Fitting a nanobody to a DUF3846 domain

How does a protein grip a surface where oily and polar groups lie side by side? Burying hydrocarbon is favorable, but a polar group stripped of water needs a new partner, and every side chain has to fit. That is the problem posed by our target, a DUF3846 domain-containing protein from Hyphomicrobiales. All structures and outcomes here are computed, with each change judged by how a structure prediction model scores the interface, and nothing is measured.

The target: MMPGTMIFIDTDGHRDERTLKAAPKLEELQKMVGGYIQLVPLFSRVAHSSGMQKCVVLCNEDGKNLNMPLNREATRLWQLSAGKAPIQDVLVGPIVILFGDPSFMEAL

The starting nanobody: QVQLVESGGGLVQPRGSLRLSCAASGFSNNALYMSWYRQAPGKEREMVSTIYIRSGSTNYSDSVKGRFTISRDNAKNTVYLHMNSLKPEDTAVYYCNARYLGHEPWGQGTQVTVSS

A model of the two together, with the target as the first chain:
């Protein structure tokens, strides 16, 4: 079994990390972000206690239209992942970070 | 793992028509979007058309607008590329691509040749 990691970061500073044995279903991810999912561009790496991880990051595709609050921590992490080019945008609402072995990622 | 299989390529005369198919099989999650790309000899692979699975929104490169139509089967991860008014410059290997949450598989490609 190839495990994966899911990190949830909410706008109020709440953070939750889970080790997963199987890829989560799309419905679960939609509930976590509060709507339909958008992949966050240029957010492909995250620092973790297990090292730098190649990841995908999900947010609510309608978050700004829904006036969701700024997610300061997610926005900071996004800028760090983008490296030298500053991100000229912000993330709003809760986000989900997913990473894991190739078999986990291929099941997403 | 997801597998993409293209079909429908072949030899066609100018101003002819052709329909390509791309079937996705494997895991139960749907792709976020599926695309057709093409690569002519000696050129870079280029995007042709994309369809977003949930919304049905479509995009086309300028070189194919008005001539090609991307569509999908609502019941499954299968997309089609309807190519009309074909020109010799459309000659290329056509590749199917899909974006899943954690990976982005490619098909093996299908050859389209538009003879002069």
């Amino acid at each position: 079994m190839m495990p994966g990691t899911m990190i949830f970061i909410d706008t109020d500073g709440h953070r939750d990390e889970r080790t997963l044995k199987a890829a989560p279903k799309l419905e679960e991810l939609q509930k976590m972000v509060g709507g339909y999912i958008q992949l966050v561009p240029l957010f492909s790496r995250v620092a973790h206690s297990s090292g730098m991880q190649k990841c995908v990051v999900l947010c609510n595709e309608d978050g700004k239209n829904l006036n969701m609050p700024l997610n300061r921590e997610a926005t900071r992490l996004w800028q760090l992942s983008a490296g030298k080019a500053p991100i000229q945008d912000v993330l709003v609402g809760p986000i989900v970070i997913l990473f894991g072995d190739p078999s986990f990622m291929e099941a997403l | 793992q997801v597998q993409l299989v293209e079909s429908g390529g072949g030899l066609v005369q100018p101003r002819g028509s052709l329909r390509l198919s791309c079937a996705a099989s494997g895991f139960s999650n749907n792709a976020l979007y599926m695309s057709w790309y093409r690569q002519a000899p000696g050129k870079e692979r280029e995007m042709v058309s994309t369809i977003y699975i949930r919304s049905g929104s479509t995009n086309y490169s300028d070189s194919v607008k008005g001539r090609f139509t991307i569509s999908r089967d609502n019941a499954k991860n299968t997309v089609y590329l309807h190519m009309n008014s074909l020109k010799p410059e459309d000659t290329a290997v056509y590749y199917c691509n899909a974006r899943y949450l954690g990976h982005e598989p490619w098909g093996q490609g299908t050859q389209v040749t538009v003879s002069s």

Numbering runs sequentially along each chain and follows no antibody scheme. The nanobody meets the target through its loops CDR1, CDR2 and CDR3. Every replacement is in the nanobody, and each mutant is built on and compared with the incumbent, the best design so far.

Problem. What happens if we change asparagine 29 to phenylalanine and arginine 99 to tyrosine? In CDR1, Asn29 only grazes the target around Leu26 and Ala107, while Arg99 of CDR3 rests against the target's Leu39.

Solution. The mutant is predicted to bind much more weakly, and the model cannot place it reliably. One of the rings may not fit, or the arginine may be missed, but we cannot tell which.

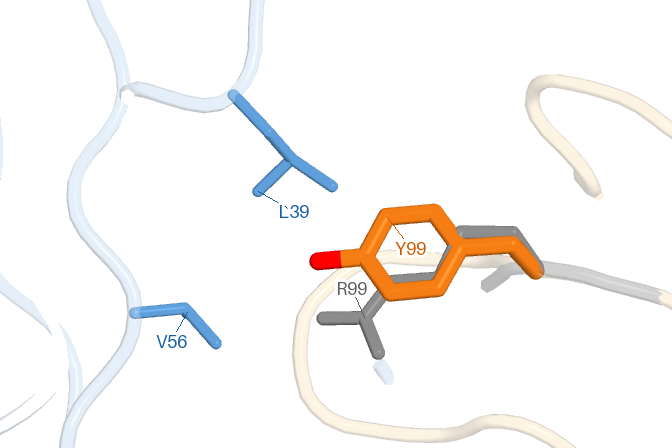
Arginine 99 to tyrosine, laid onto the earlier pose near target Leu39 and Val56, with the old side chain gray, the new one orange and target residues blue. Only one of the repeated predictions is pictured each time, with dashes for its possible hydrogen bonds; the text goes by what most predictions agree on, which may be fewer bonds.

Problem. Consider asparagine 30 to isoleucine with arginine 54 to glutamine. Asn30 in CDR1 has no lasting contact. Arg54 in CDR2 lies against the target's Tyr36 and forms a salt bridge with its Glu61. How does the pair fare?

Solution. It is far superior by the score and becomes the incumbent. Ile30 meets the target's Leu26. Gln54 gives up the salt bridge but touches target Leu26 and Tyr36, and hydrogen bonds to Gln30, Tyr36 and the backbone of Ile37. The nanobody's Leu32 gains target Ile37 and its Ser55 gains Tyr36, although its His103 lets go of Glu106. Nonpolar burial and a well-partnered amide could both contribute, and neither can claim the credit alone.

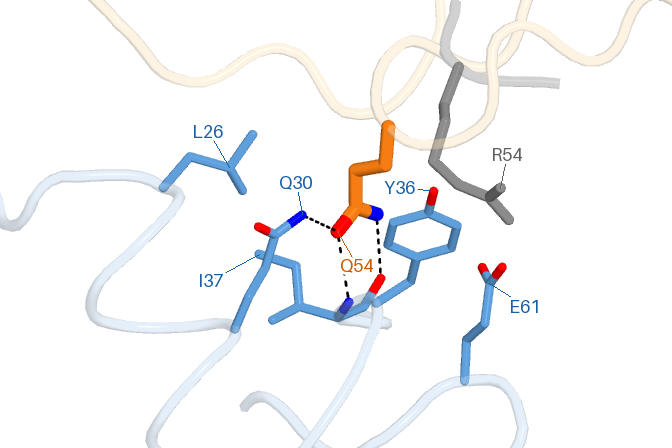
Arginine 54 to glutamine, with target Leu26, Gln30, Tyr36, Ile37 and Glu61.

Problem. Leu32 in CDR1 now sits against Ile37 and Leu39 on a target strand. What does leucine 32 to serine do?

Solution. Predicted binding weakens sharply, and no dependable pose emerges. A small hydroxyl side chain presumably cannot cover these oily residues as leucine does.

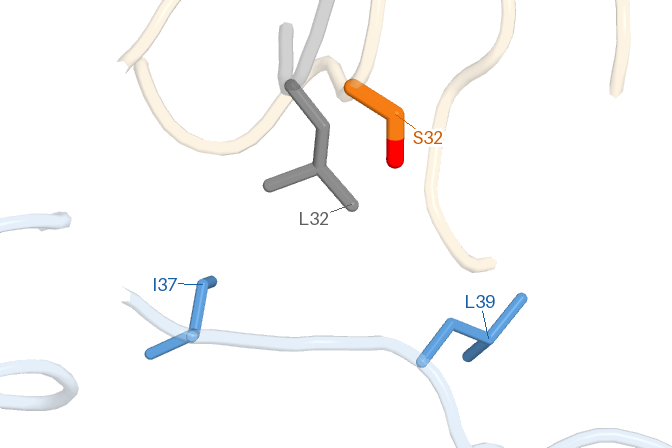
Leucine 32 to serine, beside target Ile37 and Leu39.

Problem. In CDR3, Leu101 nestles among the target's Leu39, Leu58 and Leu108. What follows from leucine 101 to tryptophan?

Solution. The mutant is inferior by the score. The ring keeps target Leu58 and Leu108 and reaches Pro24, Leu26, Leu29, Ile37 and Leu98, yet both it and the nanobody's Leu32 lose Leu39. Its shape may disturb the neighboring fit, so touching more need not mean fitting better.

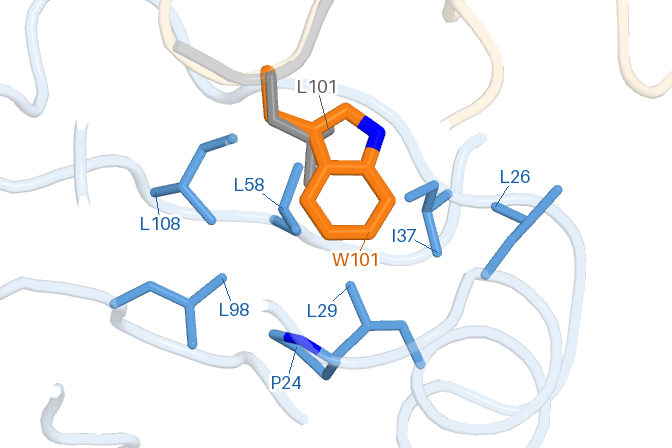
Leucine 101 to tryptophan, among target Pro24, Leu26, Leu29, Ile37, Leu58, Leu98 and Leu108.

Problem. Next door, Gly102 just brushes the target's Val56, Met105 and Leu108. What do you expect of glycine 102 to alanine?

Solution. This mutant is predicted to bind more tightly and takes over as incumbent. Ala102 leans on the target's Leu108 and shares a backbone hydrogen bond with it. The nanobody's His103 regains Glu106 and bonds to the backbone of Met105, while its Leu101 leaves Leu39. The methyl group probably fills a small gap and may steady the loop.

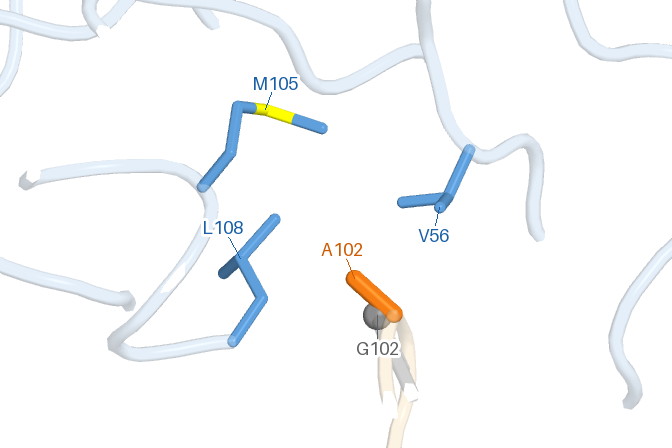
Glycine 102 to alanine, with target Val56, Met105 and Leu108.

Problem. Now take leucine 32 to phenylalanine and histidine 103 to glutamate. Leu32 covers target Ile37 and Leu39, and His103 touches Glu106 and bonds to the backbone of Met105 and Glu106. What results?

Solution. The mutant is far inferior by the score, and its placement is uncertain. The ring may crowd the strand, or the new carboxylate may be repelled by the target's Glu106. Either could suffice.

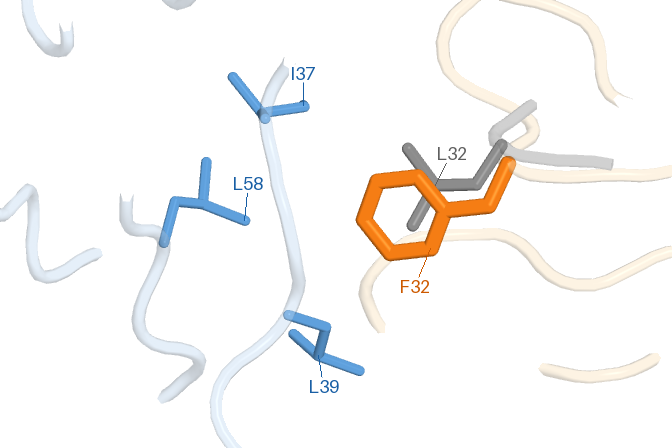
Leucine 32 to phenylalanine, near target Ile37, Leu39 and Leu58.

Problem. What about leucine 32 to methionine, again at target Ile37 and Leu39, with tyrosine 100 to glutamate? Tyr100 of CDR3 only skims the target's Leu39 and Leu108.

Solution. Weaker binding is predicted. Met32 holds Ile37 but loses Leu39, and Glu100 stays as peripheral as the tyrosine. The lost contact is a plausible cause, though a charge near oily residues may also cost something.

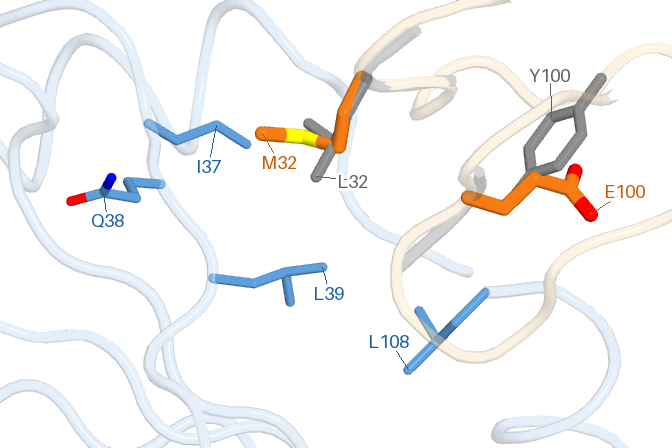
Leucine 32 to methionine and tyrosine 100 to glutamate, with target Ile37, Gln38, Leu39 and Leu108.

Problem. Ile30 touches the target's Leu26, while Leu101 contacts its Leu58 and Leu108 and bonds backbone to backbone with the latter. How do isoleucine 30 to threonine and leucine 101 to tyrosine compare?

Solution. They are inferior by the score. Thr30 still touches Leu26, and Tyr101 keeps the leucine's contacts while adding target Leu29, Ile37 and a hydrogen bond to the backbone of Leu26. The contacts do not explain the decline, though both replacements bring a hydroxyl into oily surroundings.

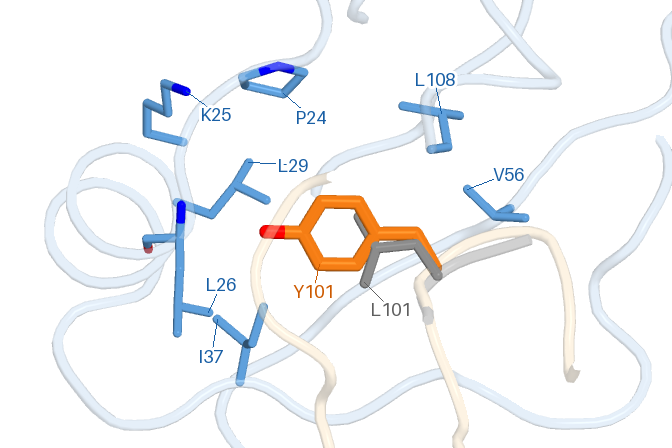
Leucine 101 to tyrosine, with target Pro24, Lys25, Leu26, Leu29, Ile37, Val56 and Leu108.

Problem. At the same positions, facing target Leu26 and the Leu58 and Leu108 pair, what comes of isoleucine 30 to alanine and leucine 101 to alanine?

Solution. The prediction is for much weaker binding. Ala30 hardly reaches Leu26, Ala101 keeps Leu108 but loses Leu58, and the nanobody's Leu32 slips off Leu39. New contacts from its Asn29 to target Lys25 and its Ala102 to Met105 do not compensate. Together, the shortened side chains probably bury too little oily surface.

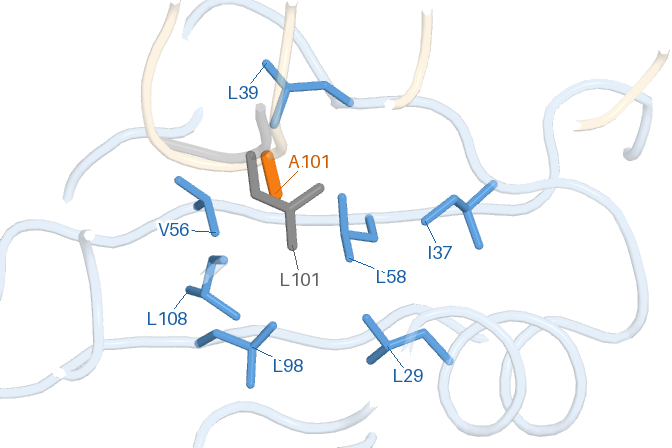
Leucine 101 to alanine, among target Leu29, Ile37, Leu39, Val56, Leu58, Leu98 and Leu108.

Problem. Asn29 now grazes the target's Ala107, and Ala102 both touches and bonds to its Leu108. Where do asparagine 29 to arginine and alanine 102 to valine lead?

Solution. The incumbent is predicted to bind more tightly than this mutant. Arg29 touches target Ala107 and bonds to the backbone of Glu106. Val102 touches Met105 and Leu108 but loses the backbone bond, and the nanobody's His103 trades its bond to Met105 for one to Glu106. Valine's branch may push the backbones apart, although the arginine cannot be excluded.

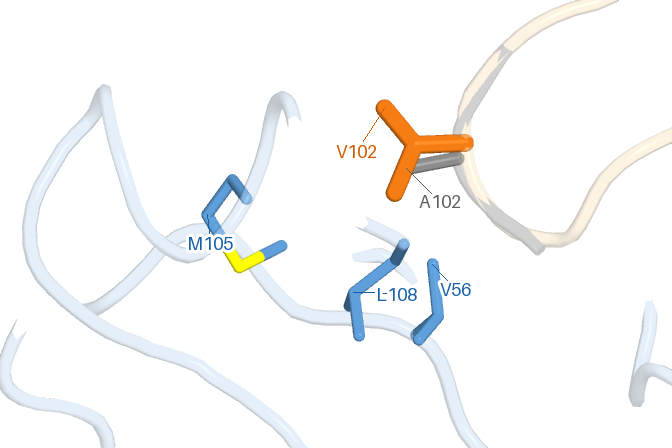
Alanine 102 to valine, beside target Val56, Met105 and Leu108.

Problem. Suppose we change leucine 32 to tryptophan and tyrosine 100 to isoleucine. The first lies on target Ile37 and Leu39, and the second skims Leu39 and Leu108. What then?

Solution. By the score the mutant is far inferior, with no trustworthy pose. Position 32 may need leucine's size and shape, since every mutant altering it declines, but Ile100 could share the blame.

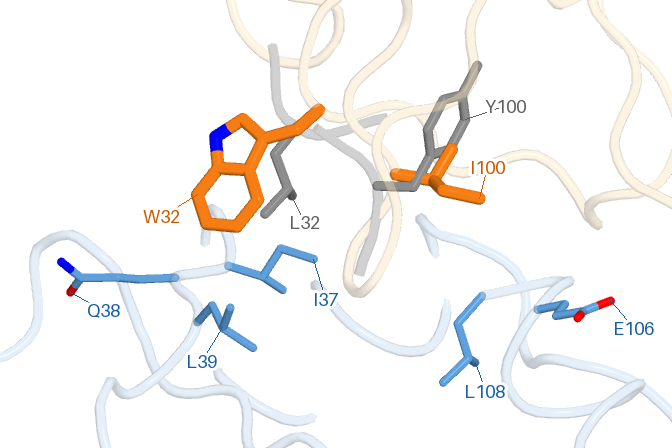
Leucine 32 to tryptophan and tyrosine 100 to isoleucine, with target Ile37, Gln38, Leu39, Glu106 and Leu108.

Problem. What does asparagine 29 to glutamate do alone, where the asparagine just brushes the target's Ala107?

Solution. Predicted binding is essentially unchanged, and the incumbent stays. Glu29 makes the same glancing contact, so its charge probably remains in water.

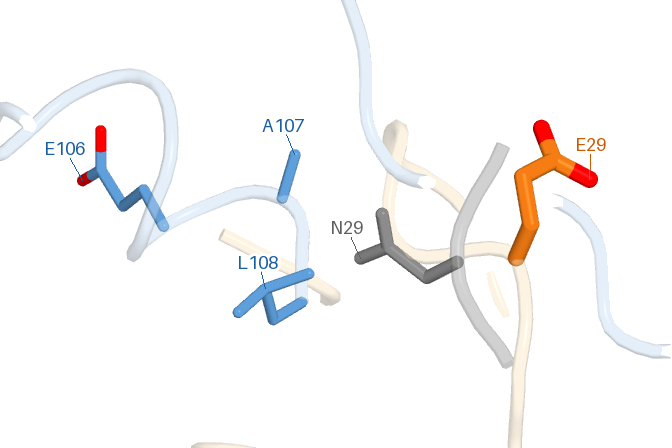
Asparagine 29 to glutamate, near target Glu106, Ala107 and Leu108.

Problem. Ser55 in CDR2 lies against the target's Tyr36. How does serine 55 to phenylalanine turn out?

Solution. It is predicted to bind far more weakly. Phe55 still touches Tyr36, and the nanobody's Ser28 even gains a bond to the backbone of target Ala107. The contacts leave the loss unexplained, though the ring may be too bulky here.

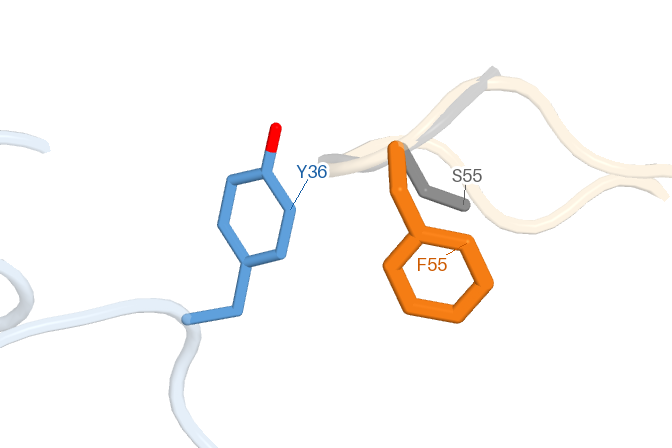
Serine 55 to phenylalanine, beside target Tyr36.

Problem. What if asparagine 29 to glutamate comes with tyrosine 100 to lysine? The old residues lightly touch the target, Asn29 at Ala107 and Tyr100 at Leu39 and Leu108.

Solution. This combination is inferior by the score. Glu29 has no persistent contact, and Lys100 lies against Leu108. Since Glu29 alone is neutral, suspicion falls on position 100, where tyrosine may support the loop in a way the other residues tried do not.

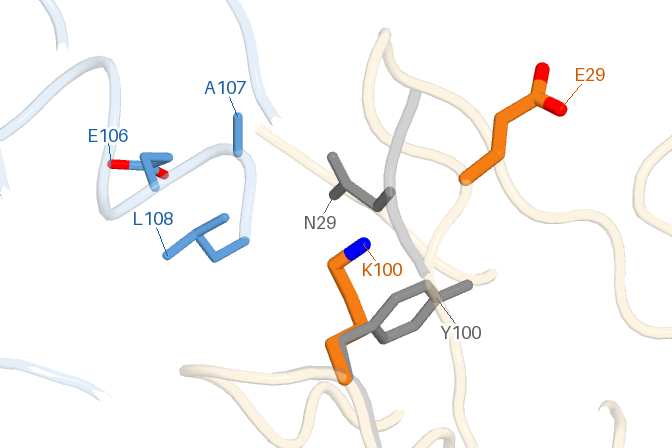
Asparagine 29 to glutamate and tyrosine 100 to lysine, with target Glu106, Ala107 and Leu108.

Problem. And asparagine 29 to glutamate, beside target Ala107, with leucine 101 to methionine, where the leucine holds target Leu58 and Leu108?

Solution. Much weaker binding is predicted. Glu29 drifts clear, while Met101 keeps the leucine's contacts, including the backbone bond, and adds target Leu29. Methionine is the likelier cause, given that Glu29 alone changes little. The contacts show no reason, but leucine's compact, branched shape may suit this spot better than any alternative tried.

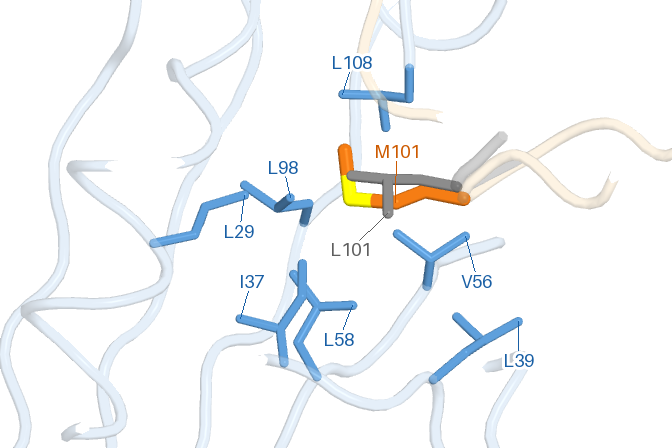
Leucine 101 to methionine, among target Leu29, Ile37, Leu39, Val56, Leu58, Leu98 and Leu108.

Problem. Neither Ala31 in CDR1 nor Tyr52 in CDR2 keeps steady contact with the target. What do alanine 31 to isoleucine and tyrosine 52 to lysine bring?

Solution. The mutant is superior by the score, and both replacements are kept. Ile31 remains out of contact, but Lys52 forms a salt bridge with the target's Glu61, once the partner of the nanobody's Arg54. That pairing is the likely source of the gain, though an indirect effect of Ile31 remains possible.

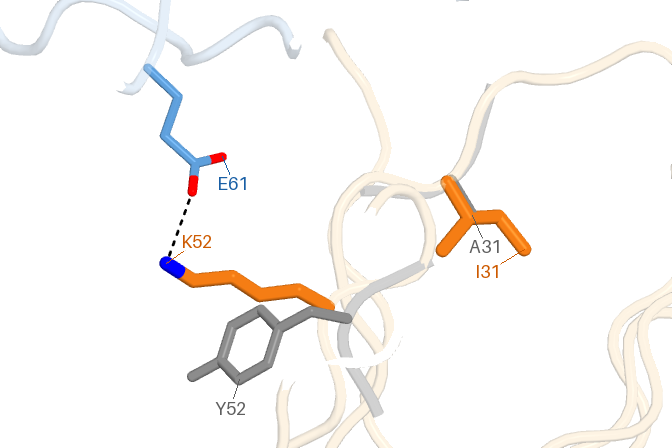
Tyrosine 52 to lysine and alanine 31 to isoleucine, with target Glu61.

This last mutant is the best overall, carrying Ile30, Ile31, Lys52, Gln54 and Ala102. It is predicted to bind far more tightly than the starting nanobody, and its interface is modelled with confidence.

The final sequence: QVQLVESGGGLVQPRGSLRLSCAASGFSNIILYMSWYRQAPGKEREMVSTIKIQSGSTNYSDSVKGRFTISRDNAKNTVYLHMNSLKPEDTAVYYCNARYLAHEPWGQGTQVTVSS

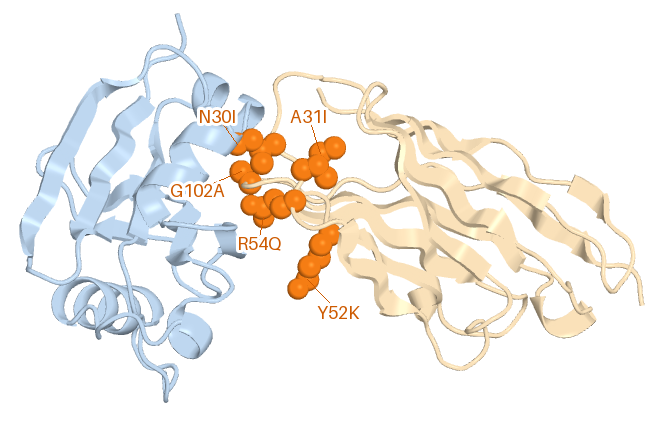
The final complex, with the target pale blue, the nanobody pale orange and side chains that differ from the start as orange spheres.

So what does this target want? The predictions favor branched, oily side chains of moderate size at the center: isoleucine at nanobody position 30 against target Lys25 and Leu26, leucine at 32 against Ile37 and Leu39, and leucine at 101 against Leu58 and Leu108. Alanine at 102 is small enough to let CDR3 pair its backbone with the target's Leu108, with His103 bonding alongside.

In CDR2 they favor glutamine at 54 for hydrogen bonds around target Gln30, Tyr36 and Ile37, a small serine at 55, and a positive charge at 52 facing Glu61. Arg99 and Tyr100 are best retained on this limited evidence, while position 29 tolerates glutamate. The predictions argue against aromatic rings at 32, 55 and 101, against shrinking the oily anchors or exchanging the leucines for methionine, and against growth at 102 that breaks the backbone pairing.